# Fitting a nanobody to ribosomal protein L27

This site on 60S ribosomal protein L27 from Anaeramoeba flamelloides poses a mixed chemical problem. Leucine, methionine and proline side chains offer nonpolar surface, but beside them lie arginines and exposed backbone groups. A binder has to cover the greasy parts without leaving the polar ones buried and unpaired.

Target sequence: MNIYKEKKAVILLRGRFAGRKAVVIQNWDEANPKGYNFPHCLVVGIDHYPKKINRQMKKRQKARRSSVKPFVKVVNQAHLMPTRYNISLNVSKKKANLKLFGDVSTRSEMKKELKKALTKKYLNGKNKWLFTKLRF

Starting nanobody: QVQLQESGGGLVQPGGSLRLSCTASESISKFMLLGWYRQISGKERELVARIFLRPDQIDYSDSVKGRFTITRDNTKNTVYLQMNSLKRGDTAVYYCNAAFFRGKGFREIWGQGTQVTVSS

The two are predicted to dock like this:
Amino acid sequence: MNIYKEKKAVILLRGRFAGRKAVVIQNWDEANPKGYNFPHCLVVGIDHYPKKINRQMKKRQKARRSSVKPFVKVVNQAHLMPTRYNISLNVSKKKANLKLFGDVSTRSEMKKELKKALTKKYLNGKNKWLFTKLRF
Amino acid sequence: QVQLQESGGGLVQPGGSLRLSCTASESISKFMLLGWYRQISGKERELVARIFLRPDQIDYSDSVKGRFTITRDNTKNTVYLQMNSLKRGDTAVYYCNAAFFRGKGFREIWGQGTQVTVSS
Repeated sequence: MNIYKEKKAVILLRGRFAGRKAVVIQNWDEANPKGYNFPHCLVVGIDHYPKKINRQMKKRQKARRSSVKPFVKVVNQAHLMPTRYNISLNVSKKKANLKLFGDVSTRSEMKKELKKALTKKYLNGKNKWLFTKLRF
Repeated sequence: QVQLQESGGGLVQPGGSLRLSCTASESISKFMLLGWYRQISGKERELVARIFLRPDQIDYSDSVKGRFTITRDNTKNTVYLQMNSLKRGDTAVYYCNAAFFRGKGFREIWGQGTQVTVSS
């Protein structure tokens, strides 16, 4: 059963970013198309959540606090949990894919593009669930 | 501190059945997921089956699909793994696993494991 389609919102279960929300960019339900011997996903998630702003803050302070810091990872599907949400980031596949992830320079550029897309969604008030911490 | 206690492991012939149980020290309805992993000797732990509670979905590894069934009983705070048509390759230590949020953070916990041996 394929439960990790592109755009699926997920929560990471392992690693440095355990408990963080993320969105599936690319999905591989079968082991080892190119050296991953397990089903996996390329995901983008929120490393640092944006902070609230108010009218008294300076323009520079508002921009800094409303910025979204992403992370990008390849994750074993066994280490993901699905959610009911699907989120479109409107980033072309040419700008965000596994090939770009494999090189340090192109990974950095991909993160910049994803940061722009996530920050735009946040500032436009879209997909609010993604930009809040999980609480209990 | 939340604790998980497994039971039900043992020795069984190929083609046989076993039912594993895992009881939590608090309500399982508050967890995000519950499940079973196994460790075959000389290998890393691998997923067997798990129940996601939000949304309510079940995830089986391909190697057990159709043979194993995971269920839960919220009133007993217990998750079960019914293992049918067992094969020698299913021999492993089976670990119960749960994940949840407590206070400020995400937590994952494991049981002590129960041995399942499939041998003729």

All structures and binding effects here come from computation, not measurement. Numbering is sequential along each chain and follows no antibody scheme. Replacements are always in the nanobody, whose binding loops are CDR1, CDR2 and CDR3. Each mutant is compared with the working design, meaning the best so far.

## Leucine in place of Pro55, tyrosine in place of Ala99

This pair is predicted to boost binding. In CDR2, Pro55 rests against target Thr83, whereas leucine also reaches target Pro82 and Arg84. In CDR3, Ala99 has no consistent partner, but tyrosine lies against target Leu13 and hydrogen-bonds to Arg14.

Either gain could outweigh the lost contact between binder Phe106 and target Ala18. Both replacements enter the working design.

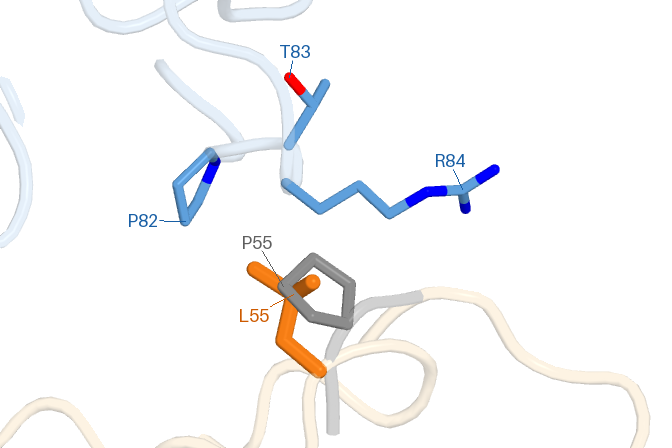
Leucine (orange) in place of Pro55 (gray), with target Pro82, Thr83 and Arg84 in blue. Only one of the repeated predictions is pictured each time, with dashes for its possible hydrogen bonds; only those that persist from model to model count as bonds in the text.

## Threonine in place of Phe52, aspartate in place of Gln57

The calculation strongly disfavors these CDR2 replacements. Phe52 covers target Met81 and Pro82, while Gln57 only grazes target Met1 and Pro82. The mutant cannot be placed reliably, so its contacts are unknown. Removing a broad ring and adding a charge beside nonpolar surface could both be costly.

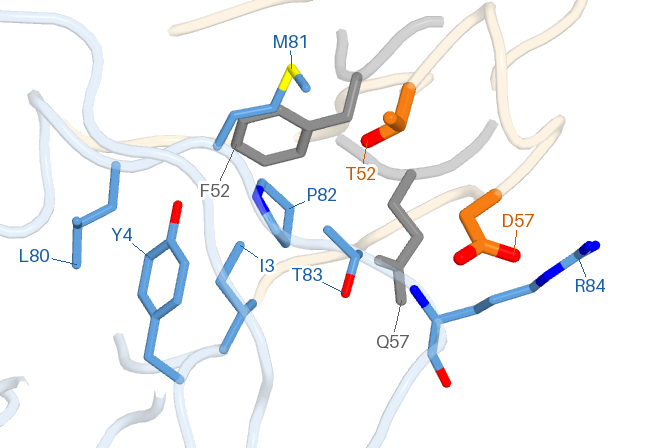
Threonine in place of Phe52 and aspartate in place of Gln57, near target Ile3, Met81 and Pro82.

## Valine in place of Ile58, aspartate in place of Glu108

Shortening these side chains is predicted to diminish binding. CDR2 position 58 remains at the fringe of target Ile3, and CDR3 position 108 keeps its salt bridge to target Arg14. The contacts do not explain the loss, though aspartate's shorter reach may strain the pairing.

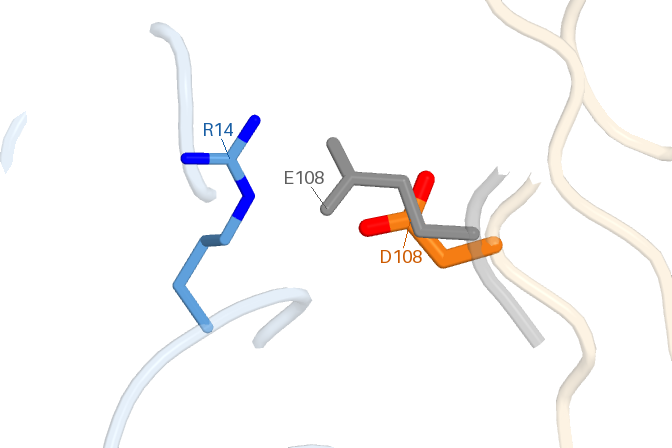
Aspartate in place of Glu108, with target Arg14.

## Aspartate in place of Phe52, leucine in place of Phe106

Together these are predicted to destabilize the complex severely. The original rings meet target Met81 and Pro82 from position 52, and target Leu13 from CDR3 position 106. No dependable arrangement emerges without them. Burying a carboxylate against methionine and proline is a plausible penalty, although the leucine may contribute.

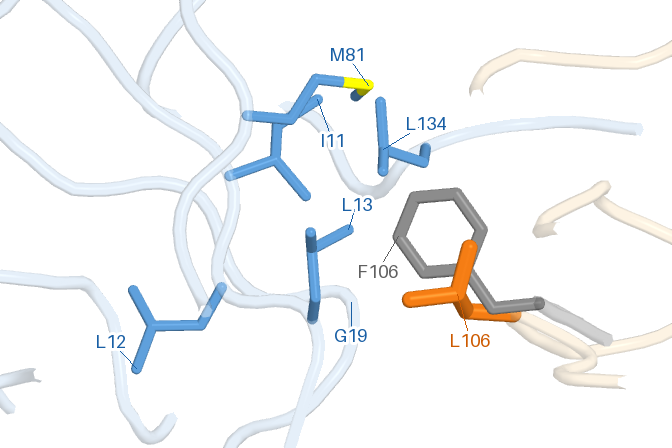
Leucine in place of Phe106, near target Leu13 and Gly19.

## Tyrosine in place of Phe52, methionine in place of Leu55

This mutant is heavily disfavored by the calculation, and it docks differently. Tyr52 keeps target Met81 and hydrogen-bonds to the backbone of Pro82. Met55 keeps target Thr83 but trades Pro82 and Arg84 for Ile11 and Trp129. A new hydrogen bond apparently need not compensate for rearranged packing.

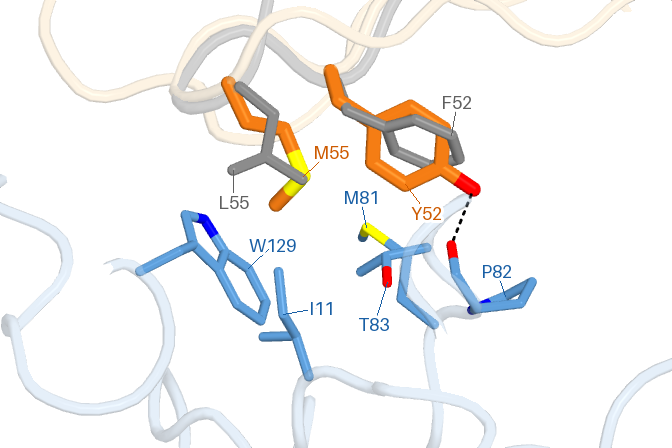
Tyrosine in place of Phe52 and methionine in place of Leu55, with the old binder superimposed, near target Ile11, Met81, Pro82 and Trp129.

## Asparagine in place of Gln57, arginine in place of Glu108

Predicted binding diminishes sharply with this pair, and the modelled placement becomes uncertain. Gln57 has only marginal contacts to lose, but Glu108 pairs with target Arg14. Reversing its charge would turn attraction into repulsion, which makes it the likelier cause.

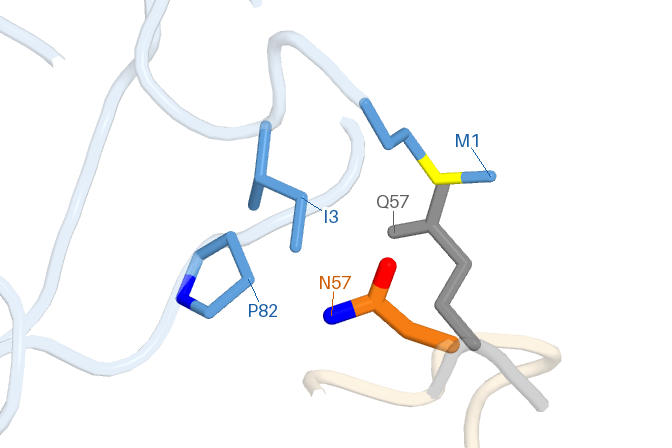
Asparagine in place of Gln57, overlaid on the working design beside target Met1, Ile3 and Pro82.

## Leucine in place of Phe52, arginine in place of Gly103

The calculation disfavors this combination by a wide margin and finds no trustworthy binding geometry. Leucine is nonpolar but may not match the flat face that Phe52 presents to target Met81 and Pro82. In CDR3, Gly103 skims target Phe136, and the effect of arginine there cannot be separated out.

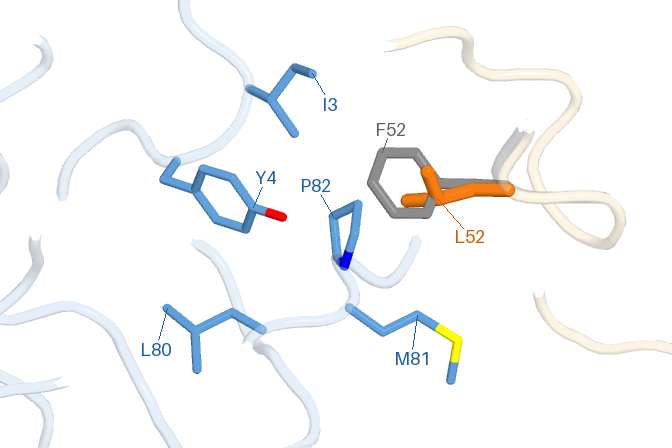
Leucine in place of Phe52, overlaid on the working design near target Met81 and Pro82.

## Isoleucine in place of both Met32 and Phe101

Predicted binding is essentially unchanged. In CDR1, Ile32 meets target Met81 as methionine does. In CDR3, Ile101 keeps target Phe136 but lets go of Leu134. Elsewhere, binder Phe106 gains target Phe136, and binder Leu33 loses target Leu13. These nonpolar exchanges may roughly cancel, and the working design stays as it is.

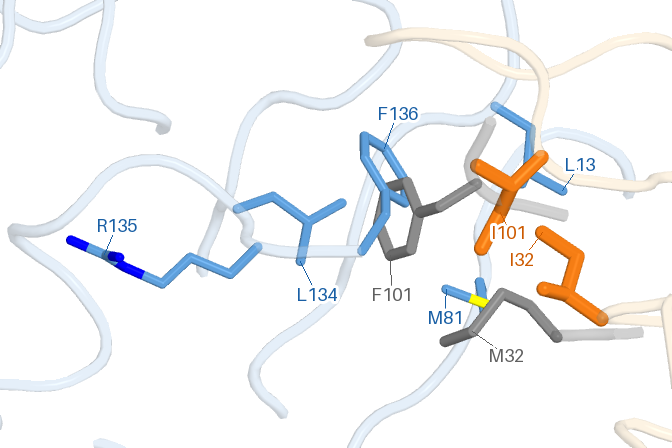
Isoleucine in place of Met32 and Phe101, with target Met81, Leu134 and Phe136.

## Lysine in place of Arg50, methionine in place of Phe52

These CDR2 replacements are predicted to destabilize the complex. Arg50 hydrogen-bonds to target Tyr4 and to the backbone of Gln77, Ala78 and Leu80. Lysine merely brushes target Pro82, probably because its amine cannot reproduce arginine's spread of hydrogen-bond donors.

Met52 retains only target Met81. The nanobody also shifts, with its Leu55 leaving target Pro82 and Arg84 for Trp129. Conserving charge and hydrophobicity does not conserve the interface here.

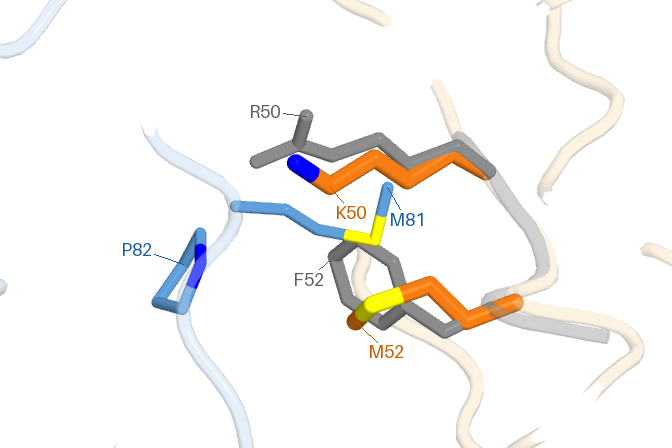
Lysine in place of Arg50 and methionine in place of Phe52, with the old binder superimposed, beside target Met81 and Pro82.

## Asparagine in place of Leu55, aspartate in place of Tyr99

This pair is predicted to diminish binding greatly, leaving no credible docked structure. Leu55 lies along target Pro82, Thr83 and Arg84, and Tyr99 engages target Leu13 and Arg14. Aspartate could in principle pair with that arginine, but both replacements sacrifice nonpolar surface, which probably matters more.

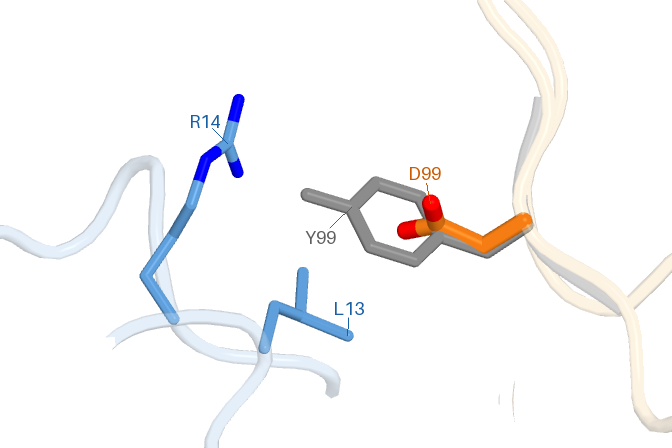
Aspartate in place of Tyr99, overlaid on the working design by target Leu13 and Arg14.

## Arginine in place of Tyr99, methionine in place of Phe106

A large destabilization is predicted, and the mutant's position on the target is unresolved. Both original rings touch target Leu13, and Tyr99 also hydrogen-bonds to target Arg14. The replacements may disturb that packing while bringing like charges together.

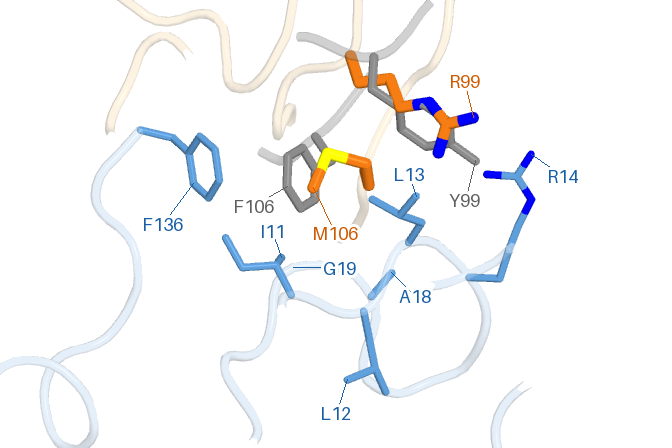
Arginine in place of Tyr99 and methionine in place of Phe106, near target Leu13 and Arg14.

## Valine in place of Leu33, leucine in place of Gln57

The calculation strongly favors this mutant. In CDR1, the smaller Val33 preserves contact with target Leu13 and Met81. Leu57 settles against target Ile3, whereas glutamine hardly engages the target.

The new nonpolar contact is an attractive explanation, though valine may also fit better. Binder Arg50 loses its hydrogen bond to the backbone of target Leu80, so that bond appears dispensable. Both replacements are carried forward.

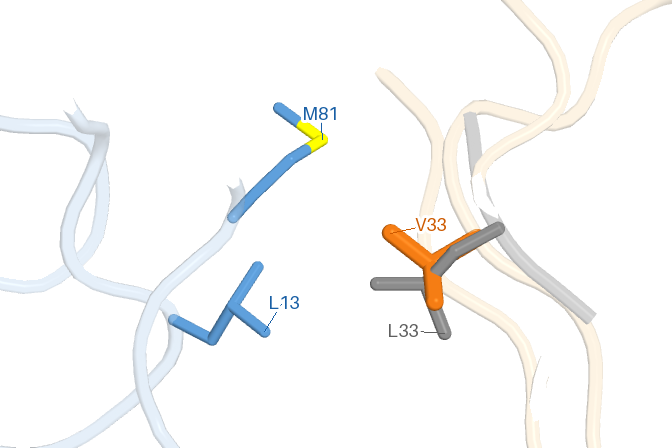
Valine in place of Leu33, with target Leu13 and Met81.

## Tyrosine in place of Leu55, arginine in place of Gly103

These larger side chains are predicted to destabilize the complex substantially. Tyr55 retains target Thr83 and Arg84 but exchanges Pro82 for Met81. Arg103 leans on target Phe136, and binder Phe101 gains target Arg135. The contacts offer no clear cause, although a rigid ring may fit position 55 less well than leucine.

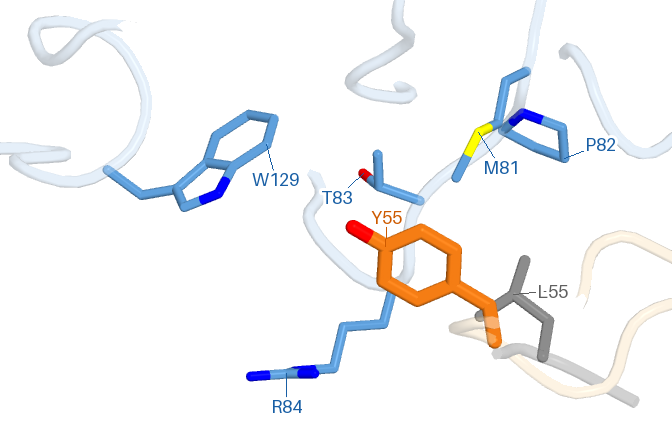
Tyrosine in place of Leu55, near target Met81, Pro82, Thr83 and Arg84.

## Tryptophan in place of Phe52, phenylalanine in place of Tyr99

This aromatic pair is strongly disfavored by the calculation. Trp52 extends beyond target Met81 and Pro82 to Leu13 and Leu80, but binder Val33 loses target Met81, which suggests crowding. Phe99 sits against target Leu13 and Arg14 without tyrosine's hydrogen bond. Either excess bulk or the missing hydroxyl could be responsible.

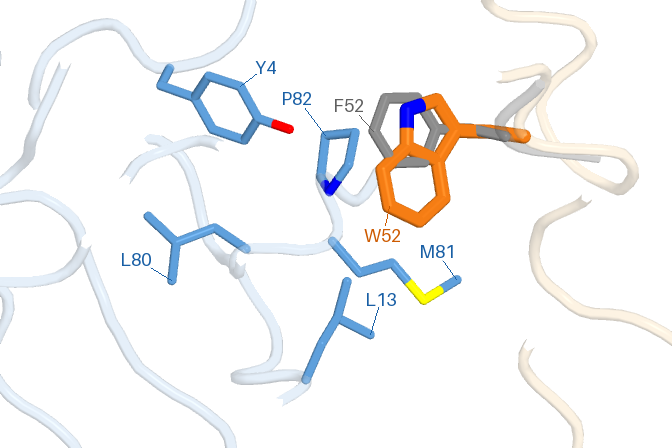
Tryptophan in place of Phe52, with target Leu13, Leu80, Met81 and Pro82.

## Arginine in place of Gly103, valine in place of Phe106

These CDR3 replacements are predicted to stabilize the complex, and both join the working design. Val106 keeps target Leu13 and touches Ala18 instead of Gly19, while Arg103 has no persistent target contact.

A compact branched side chain may suit this patch, but valine's effect is not isolated. Since arginine at 103 is tolerated here, its partner replacements become the likelier causes of the earlier losses.

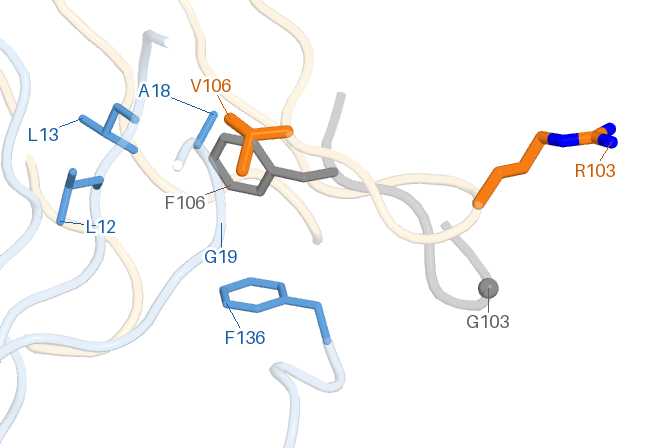
Arginine in place of Gly103 and valine in place of Phe106, near target Leu13, Ala18, Gly19 and Phe136.

## Tyrosine in place of Phe52, leucine in place of Val106

Binding is predicted to diminish with this pair. Tyr52 keeps target Met81 and Pro82 and adds a hydrogen bond to Tyr4, while binder Arg50 loses its bonds to target Tyr4 and the Gln77 backbone. The hydroxyl may therefore compete with the arginine. Leu106 also exchanges target Ala18 for Gly19 and could share the cost.

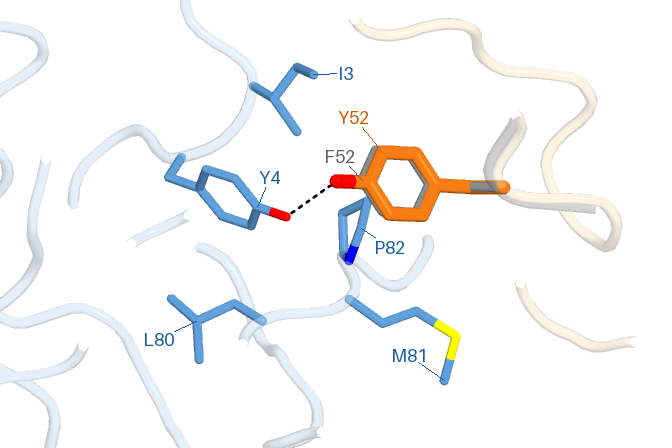
Tyrosine in place of Phe52, beside target Tyr4, Met81 and Pro82.

## Tyrosine in place of Arg50, isoleucine in place of Leu57

The calculation heavily disfavors this mutant and yields no reliable complex. Tyrosine is unlikely to bridge target Tyr4 and the Gln77 and Ala78 backbone as Arg50 does. Isoleucine's different branching might also disturb the contact with target Ile3.

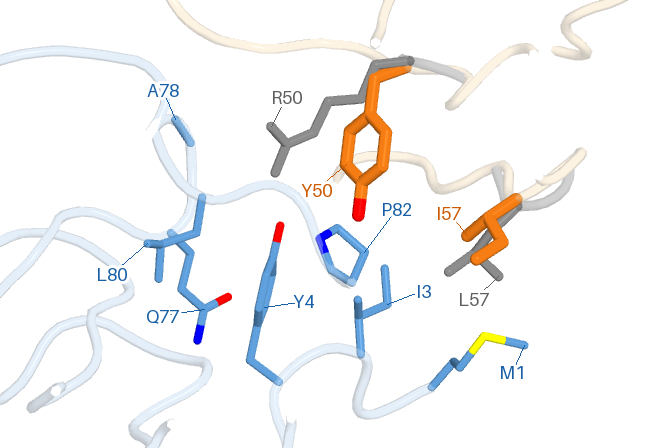
Tyrosine in place of Arg50 and isoleucine in place of Leu57, overlaid on the working design near target Ile3, Tyr4, Gln77 and Ala78.

## Glycine in place of Phe52, phenylalanine in place of Tyr99

These replacements are predicted to destabilize the complex greatly, and its geometry is left in doubt. Glycine removes the side chain covering target Met81 and Pro82 and may loosen CDR2. Phenylalanine lacks the hydroxyl that bonds to target Arg14. Both losses plausibly contribute.

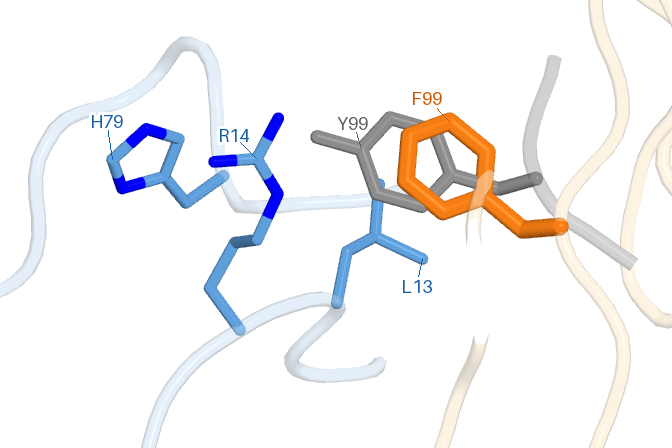
Phenylalanine in place of Tyr99, with target Leu13, Arg14 and His79.

## What this target wants from a binder

The best design overall: QVQLQESGGGLVQPGGSLRLSCTASESISKFMVLGWYRQISGKERELVARIFLRLDLIDYSDSVKGRFTITRDNTKNTVYLQMNSLKRGDTAVYYCNAYFFRRKGVREIWGQGTQVTVSS

It carries Val33, Leu55, Leu57, Tyr99, Arg103 and Val106. The calculation strongly favors it over the starting nanobody and models its interface with confidence.

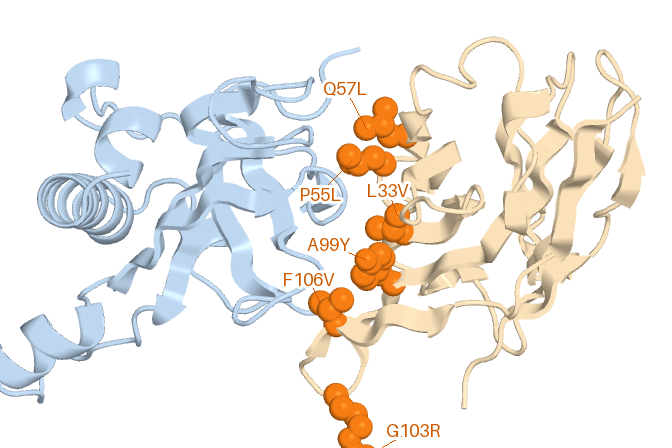
The final complex, with the target pale blue, the binder pale orange and side chains that differ from the start as orange spheres.

Because replacements come in pairs, preferences at single positions are inferences. In CDR2, the predictions favor arginine at 50 for hydrogen bonds to target Tyr4 and the Gln77 and Ala78 backbone, and phenylalanine at 52 over target Met81 and Pro82. Every mutant that replaces this phenylalanine is disfavored, even with another aromatic. Leucine suits both position 55, along target Pro82 to Arg84, and position 57, against target Ile3.

Around target Leu13, the predictions favor compact valines at binder positions 33 and 106 together with tyrosine at 99. That tyrosine and binder Glu108 give target Arg14 a hydrogen bond and a salt bridge. Binder Met32 and Phe101 cover nonpolar surface around target Met81 and Phe136, and jointly tolerate isoleucine.

The predictions argue against putting small polar groups at positions 52, 55 and 99, facing target Arg14 with positive charge, and adding bulk simply to touch more of the target.